Target, the Bacillota inhibitor of sigma-G, Gin (possibly a single domain): MNIMCVSCCKENLSKDEIGVNKKLLGESVLEYYCINCLAEYLEVSVEDLEDKIEEFKEQGCTLFD

Starting antibody Fv: VH: QVQLVQSGAEVKKPGSSVKVSCKASGGTSRVLLSSWVRQAPGQGLEWMGWISPYNGKTNYAQKFQGRVIITADESSNTAYMELNSLKSEDTAVYYCAKLLMTYVYDDDDTDQESIWIWGQGTMVTVSS VL: DIVLTQTPLSLPVSLGDQASISCRSSQSLLDDDGNTYLHWYLQKPGQSPKLLIYKVSNLDSGVPDRFSGSGSGTDFTLKISRVEAEDLGVYFCSQFRAQGPQTFGAGTKLELK

Folding the sequences together gives this model.
Amino acid sequence: MNIMCVSCCKENLSKDEIGVNKKLLGESVLEYYCINCLAEYLEVSVEDLEDKIEEFKEQGCTLFD
Amino acid sequence: QVQLVQSGAEVKKPGSSVKVSCKASGGTSRVLLSSWVRQAPGQGLEWMGWISPYNGKTNYAQKFQGRVIITADESSNTAYMELNSLKSEDTAVYYCAKLLMTYVYDDDDTDQESIWIWGQGTMVTVSS
Amino acid sequence: DIVLTQTPLSLPVSLGDQASISCRSSQSLLDDDGNTYLHWYLQKPGQSPKLLIYKVSNLDSGVPDRFSGSGSGTDFTLKISRVEAEDLGVYFCSQFRAQGPQTFGAGTKLELK
């Protein structure tokens, strides 16, 4: 399965990247951002997103690895 | 099916500028990048730069930095390349190429693919 | 900067011959997402370049299966099992990774002997 970043064209976004897009932008989104572009889009740091991903994983969310 | 149509051929004098347009029409694919590549007579392909329509970000080849300006108008699906301070060695065919995102349907999944498509080329002749 | 070196620069053939064109990259084109962003184009006389093969080995829609691509890392090959008249022209390898420069090889002219 290949999902691309619409901003920078990075291909093969990771499950975690796809998952954080769905959790933060909506589970039915059709356009995805890689973690770097998502951070830029949301005006946060990549580290903030990585922390959020770990929080979702700790909550048992199956959208993540 | 998406087609790219470029503006017509131009004859320019040294020191002047040229602005070439490239319009995408005929499809529903998303344009991820608009790139400009030129080809001097009998020579290979030379990348000039690209623009991302989503954020307006540009990347210019070092050779053209300071002489090229690439812009995009998302409302008309048109990208522009302006080359300033023209010299005789700028005589070339100027191509636009666009990176399109398409959906590839598998039996029970949807994937995305990117594909480059090219315009027909615009001959720019620089002569005194 | 990534440099793509094509060999040969000229490849004279007879129709029906096999043809093999090499592209060597100055850096590995394998991305950490697992993709290798090496592409092949054909430019016929008087026409714009047309995509043949993307990401090393994937044929673009409508490209005949007598074309194949292979390679990894820095070394890549395009092959034509039986050259037809419509295959004549100049072949370019190209690379593009997310938001970086595009790069083209110098081209290989496939022409009749």
């Amino acid at each position: 399965m290949n999902i691309m970043c619409v901003s920078c064209c990075k291909e093969n976004l990771s499950k975690d990247e796809i998952g954080v897009n769905k959790k933060l932008l909506g589970e039915s989104v059709l356009e995805y951002y890689c973690i770097n572009c998502l951070a830029e889009y949301l005006e946060v740091s990549v580290e903030d997103l990585e922390d959020k991903i770990e929080e979702f994983k700790e909550q048992g969310c199956t959208l993540f690895d | 099916q998406v087609q790219l149509v470029q503006s017509g051929a131009e004859v320019k004098k040294p020191g002047s500028s040229v602005k070439v347009s490239c319009k995408a029409s005929g499809g529903t694919s998303r344009v991820l990048l608009s790139s400009w590549v030129r080809q001097a007579p009998g020579q290979g392909l030379e990348w000039m730069g690209w623009i991302s329509p989503y954020n307006g970000k540009t990347n210019y080849a070092q050779k053209f930095q300071g002489r090229v300006i690439i812009t995009a108008d998302e409302s008309s699906n048109t990208a522009y390349m302006e080359l300033n301070s023209l010299k005789s060695e700028d005589t070339a065919v100027y191509y636009c190429a666009k990176l399109l995102m398409t959906y590839v349907y598998d039996d029970d999944d949807t994937d995305q693919e990117s594909i480059w498509i090219w315009g027909q080329g615009t001959m720019v002749t620089v002569s005194s | 900067d990534i440099v793509l070196t094509q060999t040969p620069l000229s490849l004279p053939v007879s129709l029906g011959d096999q043809a093999s064109i090499s592209c060597r990259s100055s850096q590995s084109l394998l991305d950490d997402d697992g993709n290798t962003y090496l592409h092949w184009y054909l430019q016929k006389p008087g026409q714009s370049p047309k995509l043949l093969i993307y990401k090393v080995s994937n044929l673009d829609s409508g490209v005949p299966d007598r074309f194949s691509g292979s390679g990894s890392g820095t070394d890549f090959t395009l092959k034509i099992s039986r050259v037809e008249a419509e295959d004549l022209g100049v072949y370019f390898c190209s690379q593009f990774r997310a938001q970086g420069p595009q790069t083209f090889g110098a081209g290989t002219k496939l022409e009749l002997k």

The site consisted mainly of loops, M1 to E11 and L30 to Y33, together with the helical residue E40. Target residues carry no prefix, whereas H: and L: mark the antibody's heavy and light chains, each numbered sequentially. All structures and binding changes were computational predictions, not measurements. The starting design, which could not be placed reliably on the target, was the first parent sequence.

## Trial 1

S to W at position H:114 (CDR-H3) and Y to N at position L:37 (CDR-L1) reduced predicted binding. Neither the variant nor its parent had a dependable pose, so contacts could not explain the difference. Both substitutions were discarded.

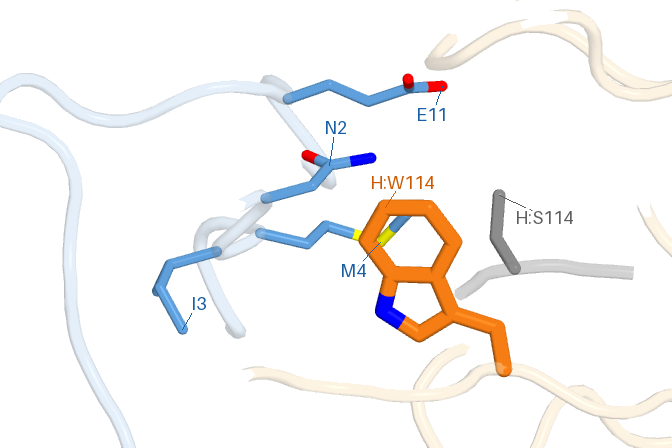
S to W at H:114 near target N2, I3, M4 and E11, with the old side chain gray, the new one orange and target residues blue. Throughout, dashed lines are the polar contacts of just the one model drawn; the discussion ignores those that don't recur across predictions.

## Trial 2

With T to I at position H:110 (CDR-H3) and A to P at position L:98 (CDR-L3), computed binding went up. A defined pose emerged, in which L:P98 packed against C9 and K10 while H:I110 grazed M1 and I3. Proline may have stiffened its loop, and isoleucine offered a more hydrophobic surface, but their contributions were not separated. The variant became the parent sequence.

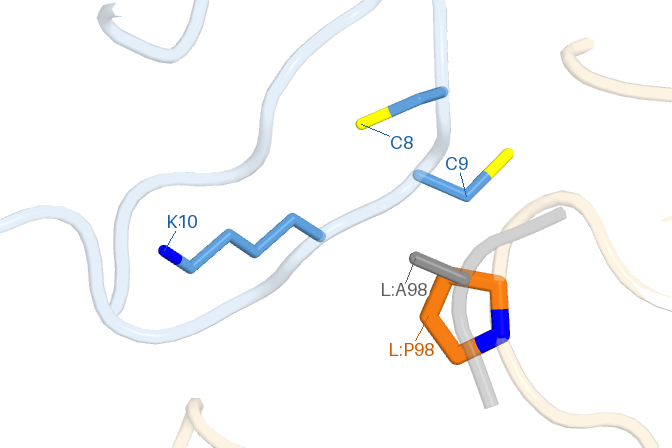
A to P at L:98, with target C8, C9 and K10.

## Trial 3

Y to R at position H:54 (CDR-H2) and D to S at position H:111 (CDR-H3) were predicted to improve binding. The tyrosine had packed against V6 and Y33 and hydrogen-bonded to Y33. Arginine kept that bond, lay against V6 and S7, and added a salt bridge to E31, a plausible source of the gain. H:S111 preserved the aspartate's hydrogen bond to the N2 backbone but not its contact with M1. Elsewhere, H:R30 reached V6 and H:Y103 reached L30. Both substitutions were carried forward.

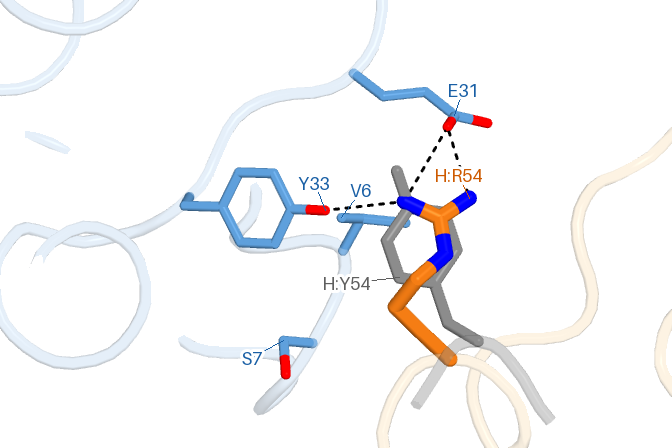
Y to R at H:54, with target V6, S7, E31 and Y33.

## Trial 4

Predicted binding was weaker after R to H at position H:54 and Q to S at position L:99 (CDR-L3). Histidine packed against V6, S7 and Y33 and kept the Y33 hydrogen bond, but the E31 salt bridge disappeared, as might be expected of a shorter, mostly neutral side chain. L:S99, like the glutamine, touched C8 and bonded to its backbone. Hydrogen bonds from H:S52 and H:Q112 to the backbones of S7 and L30, respectively, were also lost, and new contacts with M1 and K10 apparently did not compensate. The parent sequence was retained.

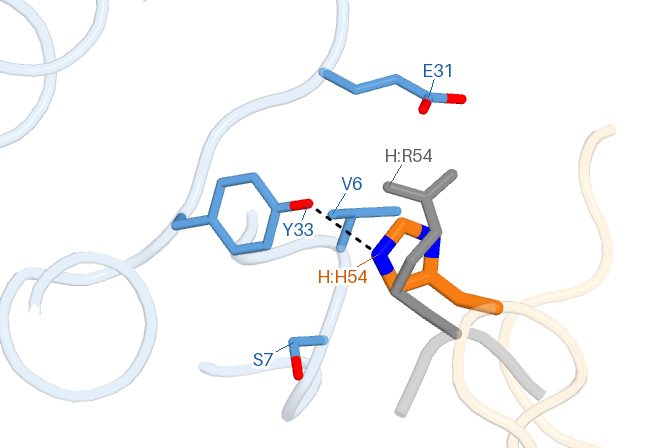
R to H at H:54, with target V6, S7, E31 and Y33.

## Trial 5

E to Y at position H:113 (CDR-H3) and N to H at position L:35 (CDR-L1) gave a variant predicted to bind worse. H:113 went from brushing M4 to packing against N2, and L:35 exchanged a hydrogen bond to E11 for packing and a hydrogen bond at N12. Meanwhile, H:R30 left V6, H:S52 lost its bond to the S7 backbone, and H:Y103 lost its bond to the L30 backbone. These losses may have outweighed the new contacts, and the pair was dropped.

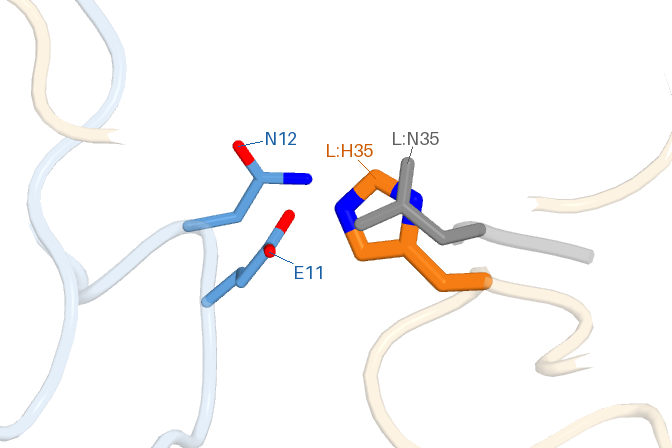
N to H at L:35, with target E11 and N12.

## Trial 6

When K to Q at position H:57 (CDR-H2) was combined with Y to V at position L:37, computed binding went down sharply. The variant had no reliable pose. H:K57 had formed a salt bridge with E40, which neutral glutamine could not reproduce, while L:Y37 had only grazed E11. The missing charge was one possible cause, although the tyrosine could have supported its own loop. Neither substitution was kept.

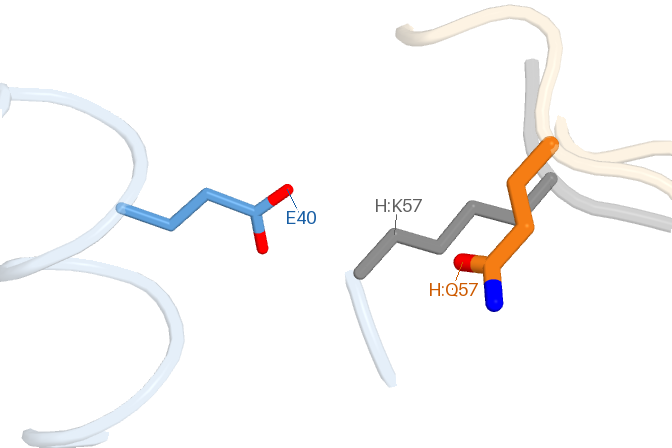
K to Q at H:57, with target E40.

## Trial 7

D to S at position L:33 (CDR-L1) and K to E at position L:55 (CDR-L2) greatly reduced predicted binding. The pose became uncertain. L:D33 had rested against E11 despite their like charges, with its backbone bonded to N12, and L:K55 had formed a salt bridge to E11. Serine removed one negative charge, but glutamate put another in place of E11's positive partner, probably cancelling any relief. The parent sequence stayed unchanged.

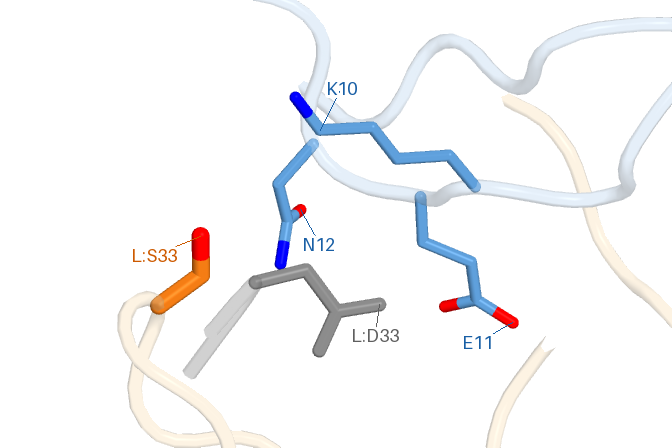
D to S at L:33, overlaid on the parent pose, with target K10, E11 and N12.

## Trial 8

The single substitution S to M at position H:52 (CDR-H2) improved predicted binding. Serine's hydrogen bond to the S7 backbone gave way to methionine packing against C8 and C9, suggesting that a long, flexible, nonpolar side chain suited these cysteines. H:I110 also reached L30, and L:Q99 bonded to the C9 backbone. The gain came even though H:L33 loosened from C9, H:S111 lost its bond to N2, and the bridge from H:K57 to E40 was absent from this model. Methionine was carried forward.

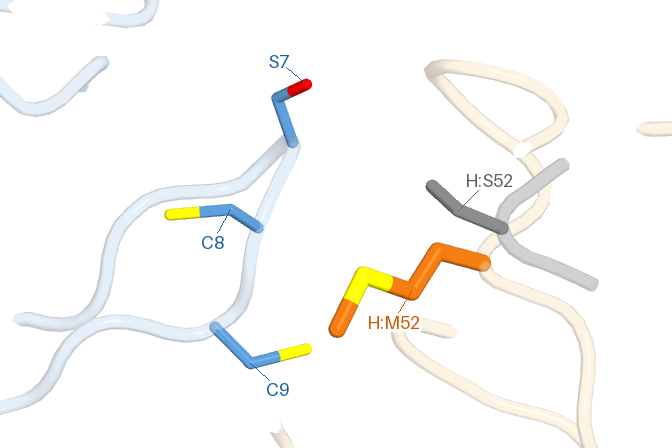
S to M at H:52, with target S7, C8 and C9.

## Trial 9

M to F at position H:52 and R to P at position H:54 were predicted to impair binding severely. No dependable pose remained. The pair removed both the methionine covering C8 and C9 and the arginine engaging V6, S7, E31 and Y33. A rigid ring might have crowded the cysteines, while proline lacked arginine's charge and could have distorted CDR-H2. The variant was rejected.

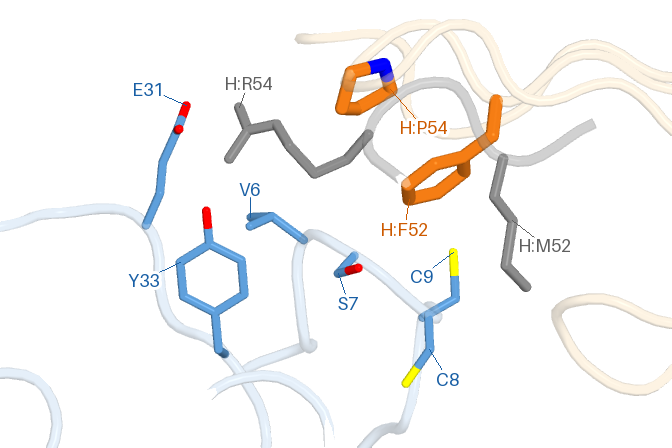
M to F at H:52 and R to P at H:54, with target V6, S7, C8, C9, E31 and Y33.

## Trial 10

L to I at position H:33 (CDR-H1), tested alone, made predicted binding weaker. Isoleucine packed against C9, which leucine had only skimmed, but L:P98 lost its packing on C9 and L:Q99 its bond to that residue's backbone. Branching closer to the main chain may have gained one contact at the expense of the light chain's hold. Leucine remained in the parent sequence.

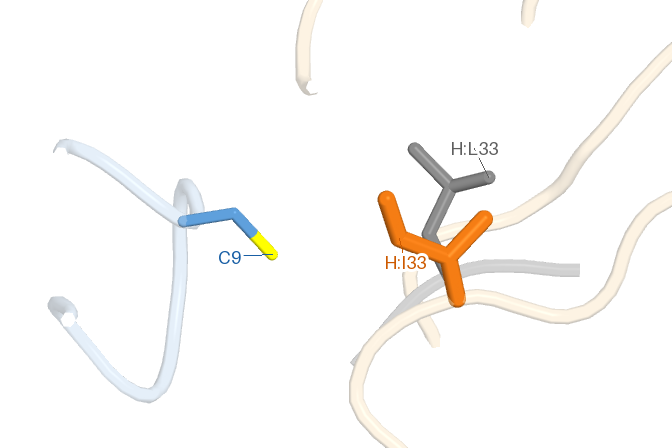
L to I at H:33, with target C9.

## Trial 11

Computed binding went down steeply with L to T at position H:32 (CDR-H1) and S to A at position H:114. The variant could not be positioned reliably. H:L32 had covered M4, V6 and C9, a hydrophobic patch probably ill suited to the smaller, more polar threonine. H:S114 had made only glancing contact with M4, although its role was not tested separately. Both substitutions were set aside.

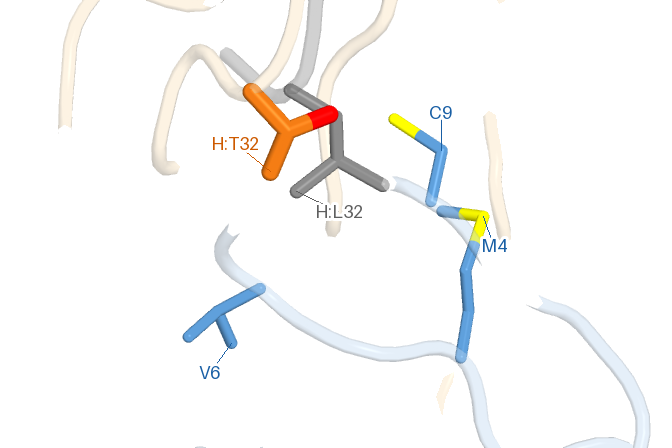
L to T at H:32, with target M4, V6 and C9.

## Trial 12

A variant with M to V at position H:52 and S to F at position H:114 was predicted to bind far worse. Its pose was unresolved. Short, branched valine may have failed to reach C8 and C9 as methionine had, and phenylalanine may have been too bulky beside M4. The parent sequence was kept.

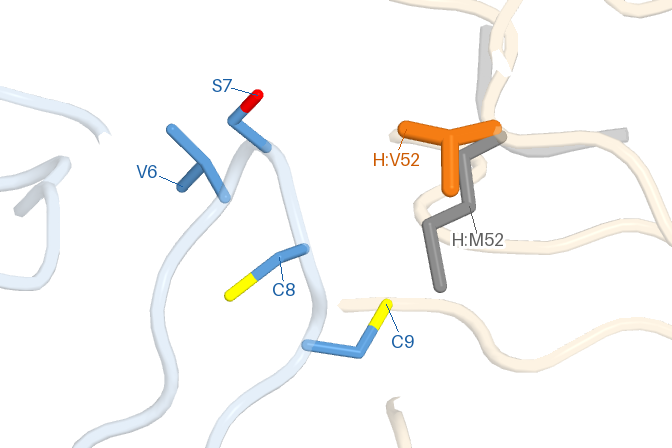
M to V at H:52, with target V6, S7, C8 and C9.

## Trial 13

After Q to K at position H:112 (CDR-H3) and Q to L at position L:99, predicted binding was much weaker. No trustworthy pose was obtained. H:Q112 had packed against I3 and hydrogen-bonded to the backbones of M4 and L30, while L:Q99 had bonded to those of C8 and C9. A glutamine amide can both donate and accept hydrogen bonds, whereas lysine's side chain only donates and leucine's does neither, which could account for the loss. Both glutamines were retained.

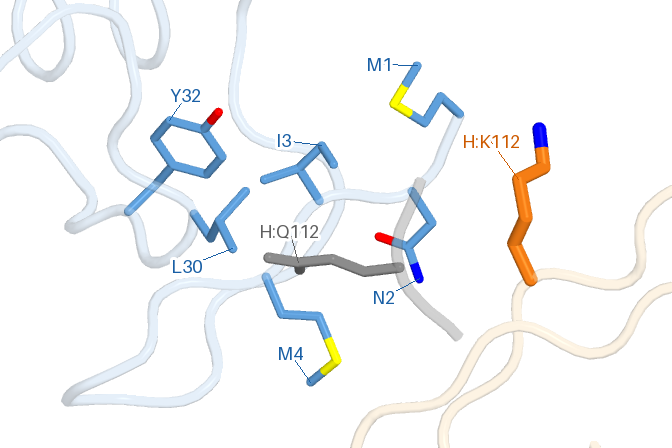
Q to K at H:112, overlaid on the parent pose, with target M1, N2, I3, M4, L30 and Y32.

## Trial 14

L to H at position H:33 and Y to T at position H:103 (CDR-H3) made predicted binding stronger. Histidine packed against C9, where leucine had made little contact, and H:L99 joined it as H:M52 withdrew to C8 alone. Threonine made no stable target contact, giving up the tyrosine's packing and backbone hydrogen bond at L30. Unlike isoleucine in trial 10, histidine was accommodated with L:P98 still against C9. Better shared packing there may have helped, but neither substitution could be credited alone. This variant became the parent sequence.

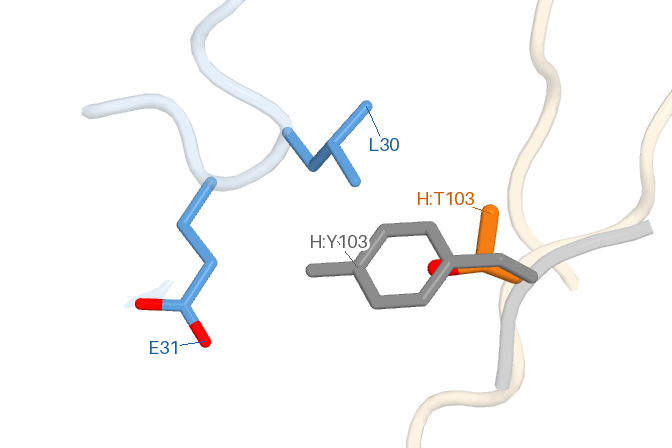
Y to T at H:103, with target L30 and E31.

## Trial 15

With M to I at position H:52 and K to R at position H:57, predicted binding was strongly reduced. Isoleucine lay against S7 instead of C8. The lysine's salt bridge to E40, present again in the parent, dwindled to a marginal contact with arginine, so charge alone seemed insufficient. H:N55 also lost its bond to the S7 backbone, although L:Q99 gained packing on C8. The pair was discarded.

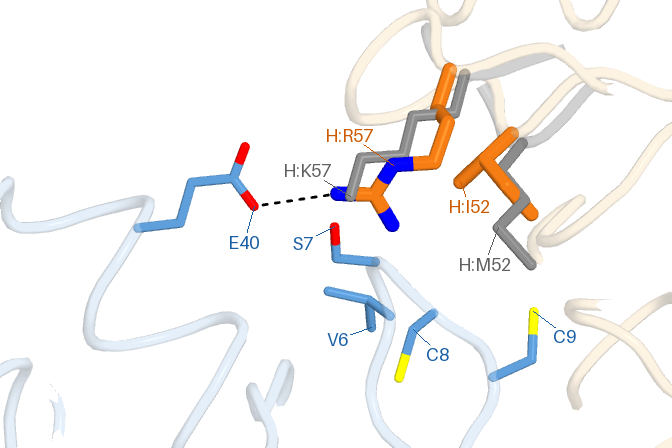
M to I at H:52 and K to R at H:57, with target V6, S7, C8, C9 and E40.

## Final design and target preferences

The best design came from trial 14 and combined the substitutions of trials 2, 3, 8 and 14. It had a confidently modelled interface and was predicted to bind far better than the start.

Final sequence: VH: QVQLVQSGAEVKKPGSSVKVSCKASGGTSRVLHSSWVRQAPGQGLEWMGWIMPRNGKTNYAQKFQGRVIITADESSNTAYMELNSLKSEDTAVYYCAKLLMTTVYDDDDISQESIWIWGQGTMVTVSS VL: DIVLTQTPLSLPVSLGDQASISCRSSQSLLDDDGNTYLHWYLQKPGQSPKLLIYKVSNLDSGVPDRFSGSGSGTDFTLKISRVEAEDLGVYFCSQFRPQGPQTFGAGTKLELK

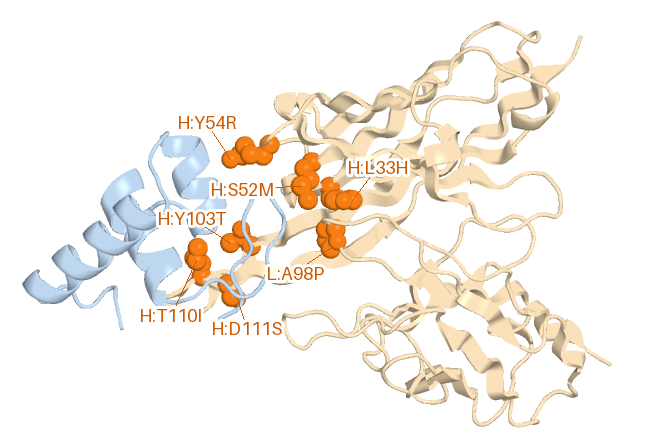
The final complex, with the target pale blue, the binder pale orange and side chains that differ from the start as orange spheres.

The predictions favored close packing over M4, V6, C8 and C9. Hydrophobic H:L32 spanned the patch, flexible H:M52 covered C8, and H:H33, H:L99 and L:P98 surrounded C9, with H:I110 against Y32. Around this core, they favored positive partners for the target's glutamates: H:R30 and H:R54 for E31, H:K57 for E40, and L:K55 for E11. Amide side chains suited the exposed loop backbone, with H:Q112 at M4 and L30, H:N55 at S7, and L:Q99 at C8.

The predictions disfavored removing or reversing those charges, arginine at H:57, threonine at H:32, replacing the two glutamines, aromatic bulk at H:114, and aromatic or beta-branched residues at H:52, though all of these were tested only in pairs. Isoleucine at H:33 was unfavorable by itself, suggesting that added packing at C9 was best avoided when it displaced existing contacts.